# Designing a minibinder against a bacterial DNA methyltransferase domain protein

The target is a bacterial N6 adenine-specific DNA methyltransferase N-terminal domain-containing protein.

Target sequence: MYVRGKYRDVILPMFVLRRLDCLLEETKEQVKEEVAFQMEEFGLPDQDTDALREASGYVFYNIADVSLKDLTGNPSQLENNFKHYLDSFSDNVKEIIEKFDLYSGLEF

Starting binder sequence: SASLAELMEKYMKLADKTSKTATVLSPEIFLEQLEKMLEEIKEVLDEIEEEGEADEEEVEEKVMKVAKQFDKQDAEIAAEEAAKKKKKKG

Predicted structure:
């Protein structure tokens, strides 16, 4: 059972993140391929951010291997997986996440 | 965490009921509109907290109202962008 004040803490991040996740879904395979290329060439997943934006088709991206829906299917690892998912966004989205405290209100 | 996962899924499904018009907006405008929608949703949630209104249905209804207002605003911006392109070509 979820406590009363927690509805507000969950609805805000889900509306934002789901909209972003749905847009990125169509090009997720292209982003995965670019991440794999950068891992091979540089040993890191995100050295060329322009290439990642081009792969995603937006001014933002997410390099995580999983979607937002995949996270809820593994409740025991939800906290770790959600942190990774949020950290995997481009910097411009991470700034929004920090500005609105989209993580801090969630209780795992 | 199982109850949080269930609530997260519920609100993702609720968000899916709103329009996803980003394919017609430029990517920069979409992110700006998303941030503005976030600010309005936060204001609505803060107002509910101040008034002591707390049932889940009221929260959902008010958040959905903001999201749908932004869907309409986004569609108007997209129509204005399309009209500008026609005038440039004319």
């Amino acid at each position: 059972m979820y406590v009363r004040g927690k509805y507000r803490d969950v609805i805000l991040p889900m509306f934002v993140l789901r909209r972003l996740d749905c847009l990125l879904e169509e090009t997720k395979e292209q982003v995965k391929e670019e991440v794999a290329f950068q891992m091979e060439e540089f040993g890191l997943p995100d050295q060329d951010t322009d290439a990642l934006r081009e792969a995603s088709g937006y001014v933002f991206y997410n390099i995580a291997d999983v979607s937002l829906k995949d996270l809820t299917g593994n409740p025991s690892q939800l906290e770790n997986n959600f942190k990774h998912y949020l950290d995997s966004f481009s910097d411009n989205v991470k700034e929004i996440i920090e500005k609105f405290d989209l993580y801090s209100g969630l209780e795992f | 965490s199982a109850s949080l996962a269930e609530l997260m899924e519920k609100y993702m499904k609720l968000a899916d009921k709103t329009s996803k018009t980003a394919t017609v907006l430029s990517p920069e405008i979409f992110l700006e509109q998303l941030e503005k929608m976030l600010e309005e949703i936060k204001e609505v949630l803060d107002e509910i907290e101040e008034e002591g209104e707390a049932d889940e249905e009221e929260v959902e209804e008010k958040v959905m109202k903001v999201a749908k207002q932004f869907d309409k605003q986004d569609a108007e911006i997209a129509a204005e962008e399309a009209a500008k392109k026609k005038k440039k070509k004319g």

All structures and binding effects described here are computed, not measured.

## Candidate 1: P27I and E49K

The P27I and E49K swaps seem to hurt predicted binding, so the starting design remains the incumbent. Binder Ile27 rests against target Tyr58 and Val59, just as proline does. Binder Glu49, however, forms a salt bridge with target Arg8, and lysine replaces that attraction with a nearby like charge. Repulsion is the likelier cause, although the swaps are not tested separately.

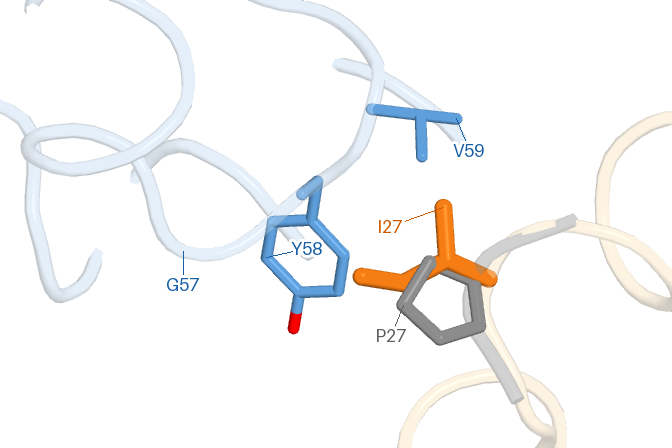
P27I beside target Tyr58 and Val59, with the old side chain gray, the new one orange and target residues blue. Throughout, dashed lines are the polar contacts of just the one model drawn; the text follows the consensus of the predictions, so the two can differ.

## Candidate 2: M8K

With M8K, predicted target engagement falls far below the incumbent's. Met8, in the binder's first helix, lies against target Met14, Thr72, Leu78 and Phe82. Lysine keeps only Met14 of these and adds Val10, while binder Leu4 and Ala5 also lose contacts. This largely hydrophobic site probably cannot repay the cost of burying a charge.

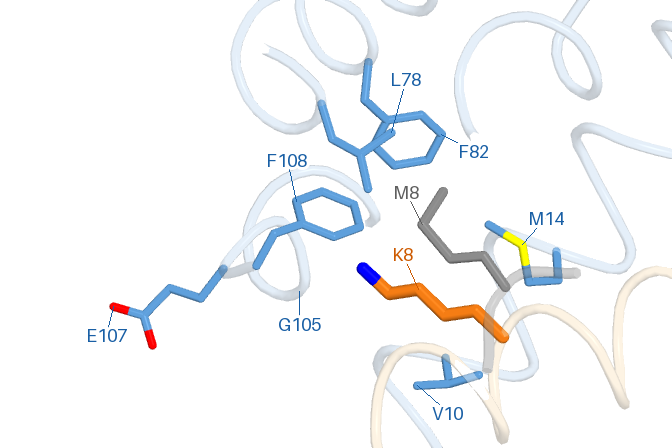
M8K among target Val10, Met14, Leu78 and Phe82.

## Candidate 3: P27S

Computationally, the binder carrying P27S binds better than the incumbent and takes its place. Ser27, in the second helix, keeps the contacts with target Tyr58 and Val59 and adds a hydrogen bond to the Val59 backbone. Loops often leave backbone groups available for pairing, and serine's hydroxyl plausibly exploits this where proline cannot.

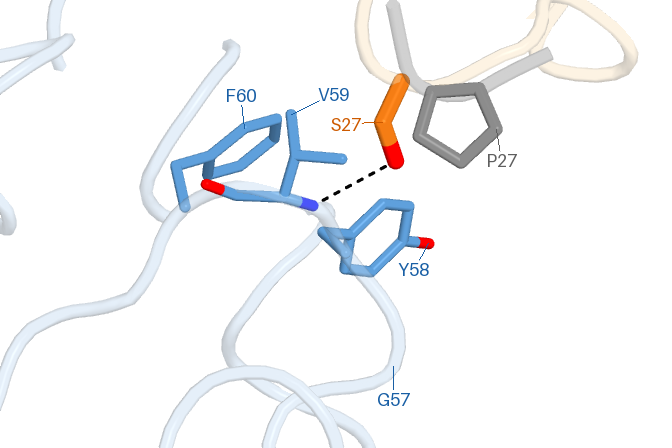
P27S beside target Tyr58, Val59 and Phe60.

## Candidate 4: D16E and A54P

The D16E and A54P swaps seem to do nothing to predicted binding, and neither is kept. In the binder's first helix, Glu16 preserves aspartate's salt bridge to target Arg18, suggesting that either acid can reach. Pro54, in a binder loop, only grazes target Arg4.

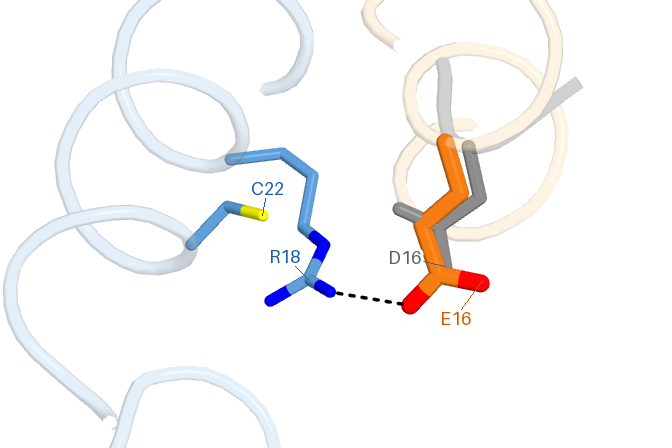
D16E beside target Arg18 and Cys22.

## Candidate 5: A54P

With A54P alone, predicted engagement is comparable to the incumbent's, so alanine stays. Neither residue makes a lasting target contact from this loop position. Because the previous candidate differs only by D16E, that swap also appears neutral.

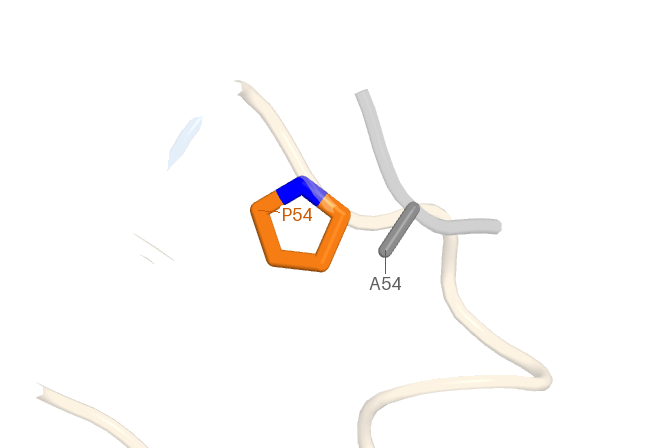
A54P, with no target residue near enough to be drawn.

## Candidate 6: I41F and E53K

Computationally, the binder carrying I41F and E53K compares favorably with the incumbent, and both swaps carry forward. In the binder's second helix, Ile41 touches target Leu12, whereas phenylalanine also reaches target Phe15. In the binder's loop, Lys53 gives up glutamate's faint contact with target Met1. Broader hydrophobic coverage by the ring is a reasonable explanation, but the charge reversal may contribute.

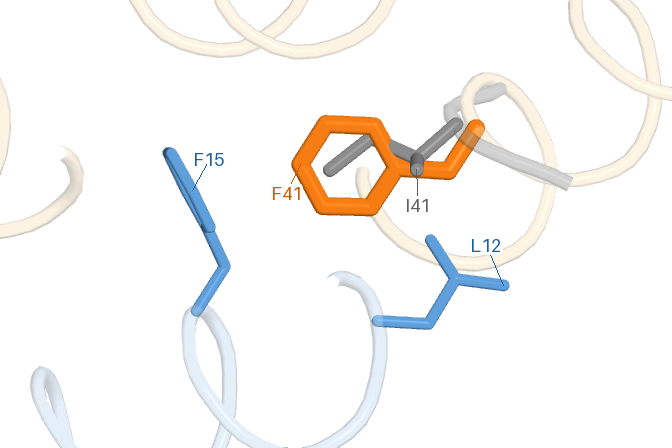
I41F beside target Leu12 and Phe15.

## Candidate 7: K53D and E60Y

The K53D and E60Y swaps seem to hurt predicted binding severely and are dropped. Binder position 53 has no stable target contact with either charge, and Tyr60, in the third helix, merely brushes target Ile11, as glutamate does. Binder Met8 loses contact with target Leu106, but the local contacts do not explain so large a decline.

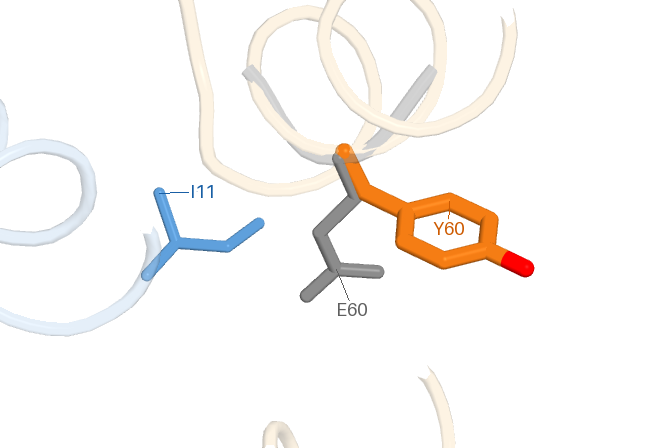
E60Y beside target Ile11.

## Candidate 8: A2Y, L34Y and K42H

With A2Y, L34Y and K42H, predicted engagement is reduced, and the incumbent stands. Binder Leu34 sits against target Val16, Arg19 and Leu20. Tyrosine trades Arg19 for Ile96 and hydrogen-bonds to the Val16 backbone. Binder His42 removes a like charge near target Arg8, while binder Tyr2 hardly meets the target.

Against these apparent gains, binder Glu39 loses its salt bridge to target Lys99, and binder Leu38 loses target Leu102. The bulkier Tyr34 may unsettle its neighbors, though no swap can be singled out.

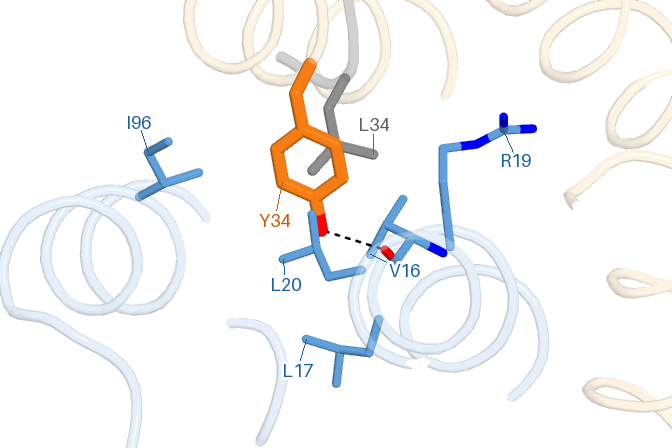
L34Y among target Val16, Arg19, Leu20 and Ile96.

## Candidate 9: L14F and E56A

Computationally, the binder carrying L14F and E56A binds comparably to the incumbent, which is retained. Binder Phe14 keeps target Phe15 and adds Ile11, but binder Met64 loses its own contact with Phe15, so packing may simply be redistributed. Ala56, in the binder's third helix, still meets target Tyr7.

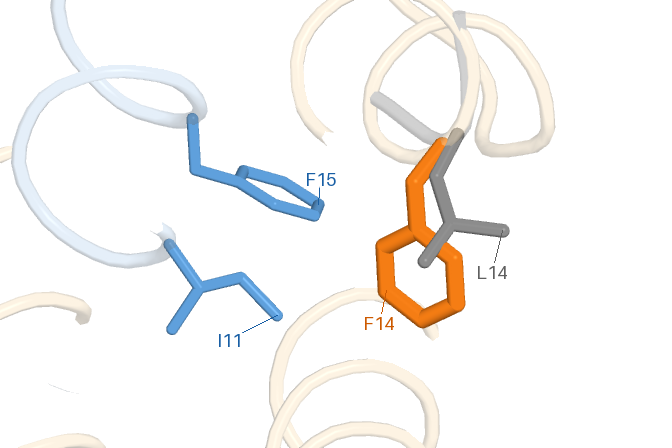
L14F beside target Ile11 and Phe15.

## Candidate 10: F41W, K42M and A54S

The F41W, K42M and A54S swaps seem to help predicted binding, making this candidate the incumbent. Binder Trp41 presents a larger ring to the same target residues, Leu12 and Phe15. Binder Met42 keeps target Phe100, gains Leu12 and removes lysine's positive charge from the vicinity of Arg8. Binder Ser54 only skims target Arg4 and Tyr7. Fuller hydrophobic packing and relief of repulsion are both plausible, and their shares cannot be separated.

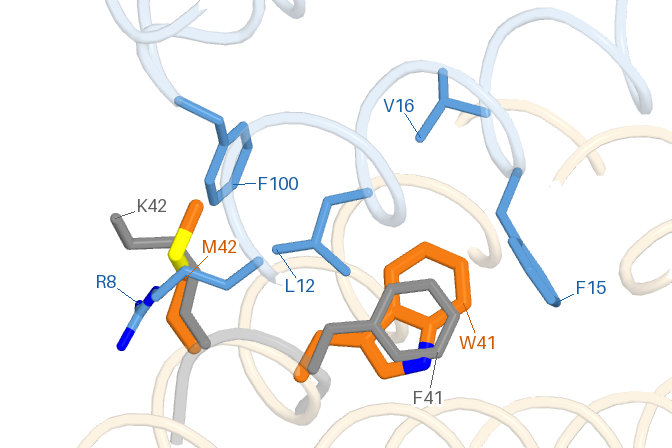
F41W and K42M among target Arg8, Leu12, Phe15 and Phe100.

## Candidate 11: L31I

With L31I, predicted engagement is lower than the incumbent's, so leucine stays. In the binder's second helix, Leu31 fits against target Phe60 and Asn92, while isoleucine leaves them for Ile96. The side chains are equal in size and similarly hydrophobic, but isoleucine branches closer to the backbone. Shape therefore appears to matter here.

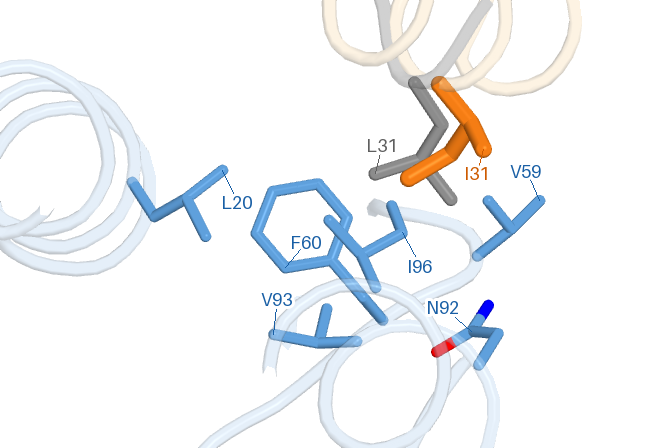
L31I among target Phe60, Asn92 and Ile96.

## Candidate 12: L7Y

Computationally, the binder carrying L7Y binds about as well as the incumbent and is not adopted. The new tyrosine in the first helix stays against target Tyr7 and exchanges target Val10 for Tyr2, apparently an even trade.

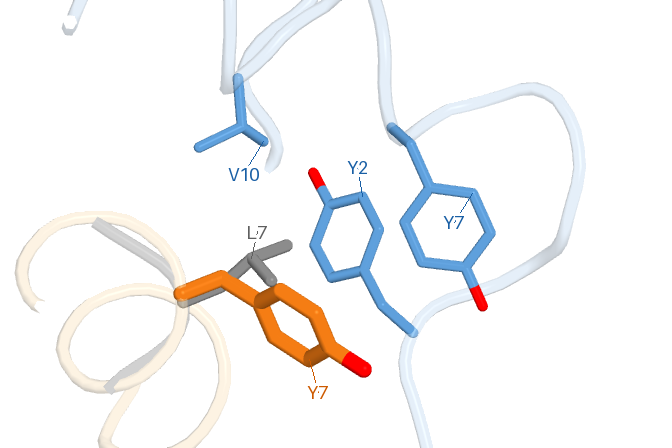
L7Y beside target Tyr2, Tyr7 and Val10.

## Candidate 13: S27V, F30L and L31N

The S27V, F30L and L31N swaps seem to hurt predicted binding greatly and are discarded. No reliable bound arrangement emerges, so only the old contacts offer clues. Valine lacks the hydroxyl that binder Ser27 offers the target's Val59 backbone. Leucine removes the ring that binder Phe30 lays against target Arg19, Leu20, Leu23 and Phe60. Asparagine makes binder position 31 polar. Together, these changes probably undermine this end of the second helix as an anchor.

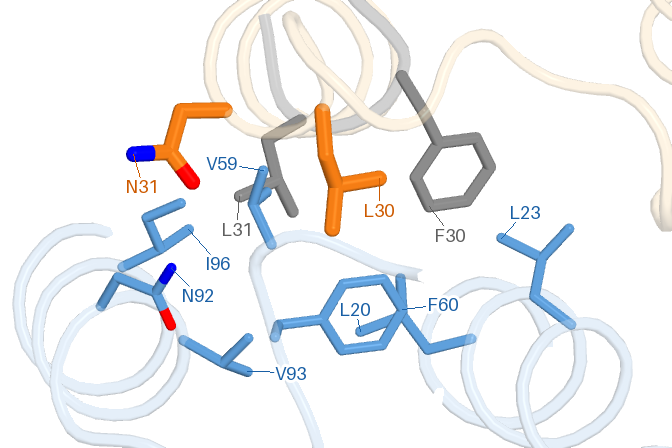
F30L and L31N with target Leu20, Leu23, Phe60 and Asn92.

## Candidate 14: T18Q, E35D and D71W

With T18Q, E35D and D71W, predicted engagement drops sharply, and the incumbent remains. Before the swaps, target Arg19 has a hydrogen bond with binder Thr18 and a salt bridge with binder Asp71. Gln18 loses that bond, and Trp71 leans on the arginine without balancing its charge. Binder Asp35 preserves the salt bridge to target Lys99, so the loss of Arg19's polar partners is the leading suspect.

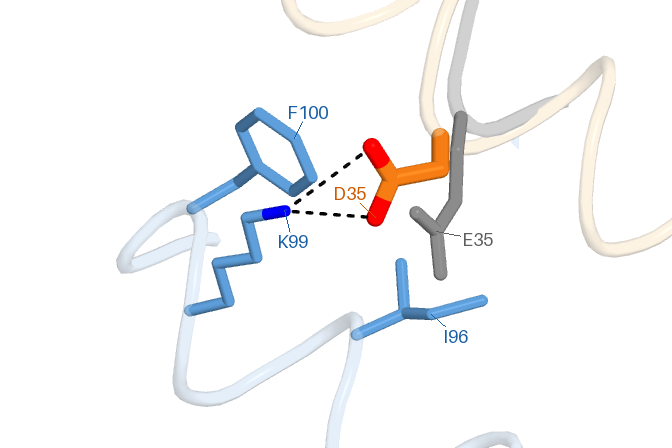
E35D beside target Ile96, Lys99 and Phe100.

## Candidate 15: A15I, L31F and E49A

Computationally, the binder carrying A15I, L31F and E49A binds far less favorably than the incumbent. Binder Ala15 nestles against target Phe15 and Arg18. Isoleucine additionally reaches target Met14, while binder Met12 loses Met14 and Thr72, which suggests crowding. Binder Phe31 trades target Phe60 for Ile96, as Ile31 does, and binder Ala49 forfeits the salt bridge to target Arg8. Any of these could contribute.

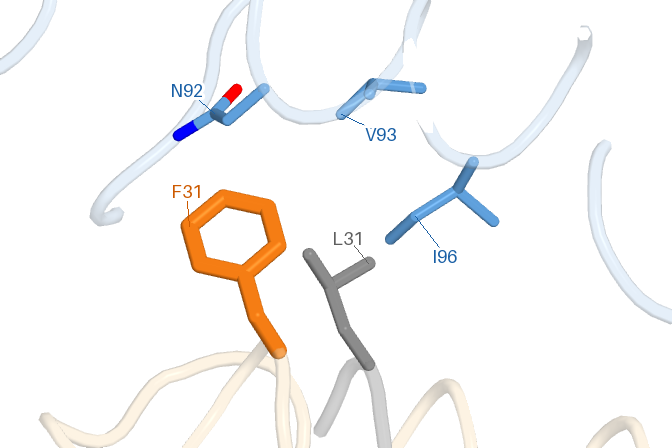
L31F near target Asn92, Val93 and Ile96, with the old binder superimposed on the new pose.

## Candidate 16: L38E

The L38E swap seems to hurt predicted binding badly and is rejected. Leu38, in the binder's second helix, contacts target Val16, Phe100 and Leu102. Glutamate retains only Phe100, and the binder's first helix loses contacts too. As with M8K, the likely problem is a charge placed in nonpolar surroundings without a partner.

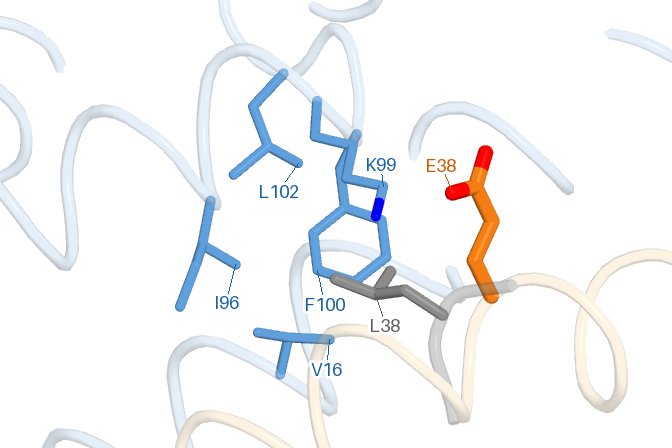
L38E among target Val16, Phe100 and Leu102.

## Candidate 17: L14F, A15F and E39Q

With L14F, A15F and E39Q, predicted engagement is much weaker than the incumbent's. The new ring at binder position 15 meets target Ile11 and Phe15 but loses Arg18. Binder Phe14 makes no sustained contact, and binder Gln39 scarcely reaches target Phe100. Since L14F is tolerated in candidate 9, bulk at position 15 again draws suspicion, though it is never tested alone.

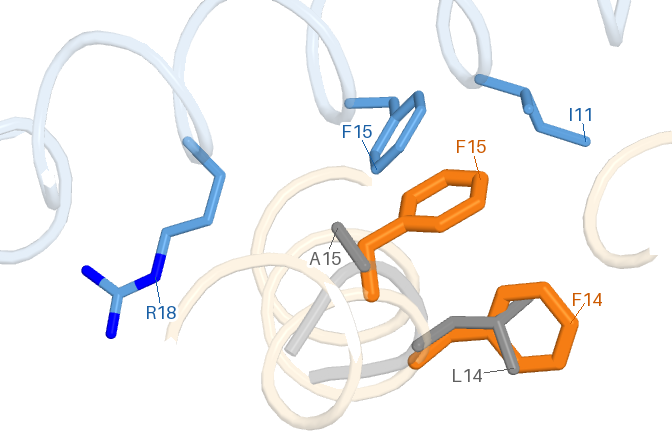
A15F and L14F beside target Ile11, Phe15 and Arg18.

## The final design

Candidate 10 is the best overall, with predicted binding far better than the starting design's and a confidently modelled interface. Relative to the start, it carries P27S, I41W, K42M, E53K and A54S.

Final sequence: SASLAELMEKYMKLADKTSKTATVLSSEIFLEQLEKMLEEWMEVLDEIEEEGKSDEEEVEEKVMKVAKQFDKQDAEIAAEEAAKKKKKKG

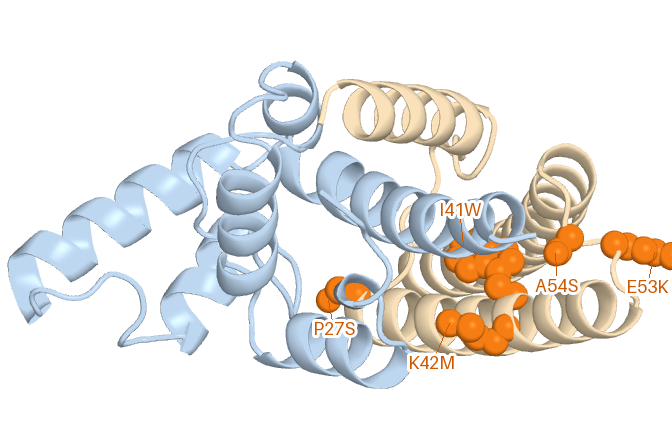
The final complex, with the target pale blue, the binder pale orange and side chains that differ from the start as orange spheres.

## What this target wants from a binder

The predictions favor a well-fitted hydrophobic face. Binder Met8 occupies the patch around target Met14, Leu78 and Phe82, and binder Leu38 covers target Val16, Phe100 and Leu102. Binder Phe30 and Leu31 meet target Phe60, with leucine preferred over isoleucine at 31. Near target Leu12 and Phe15, combined swaps support a large aromatic at binder position 41 and methionine at 42.

They also favor matched polar partners. The clearest case is binder Ser27, bonded to the target's Val59 backbone. Less direct evidence supports keeping binder Thr18 and Asp71 at target Arg19, and binder Glu49 at target Arg8. Either acid serves at binder position 16, opposite target Arg18.

The predictions disfavor lysine at binder position 8 and glutamate at 38, and probably also bulk at 15 and positive charge near target Arg8. Larger rings at binder positions 7 and 14 bring no evident benefit, so added size appears useful only where the target's surface has a place for it.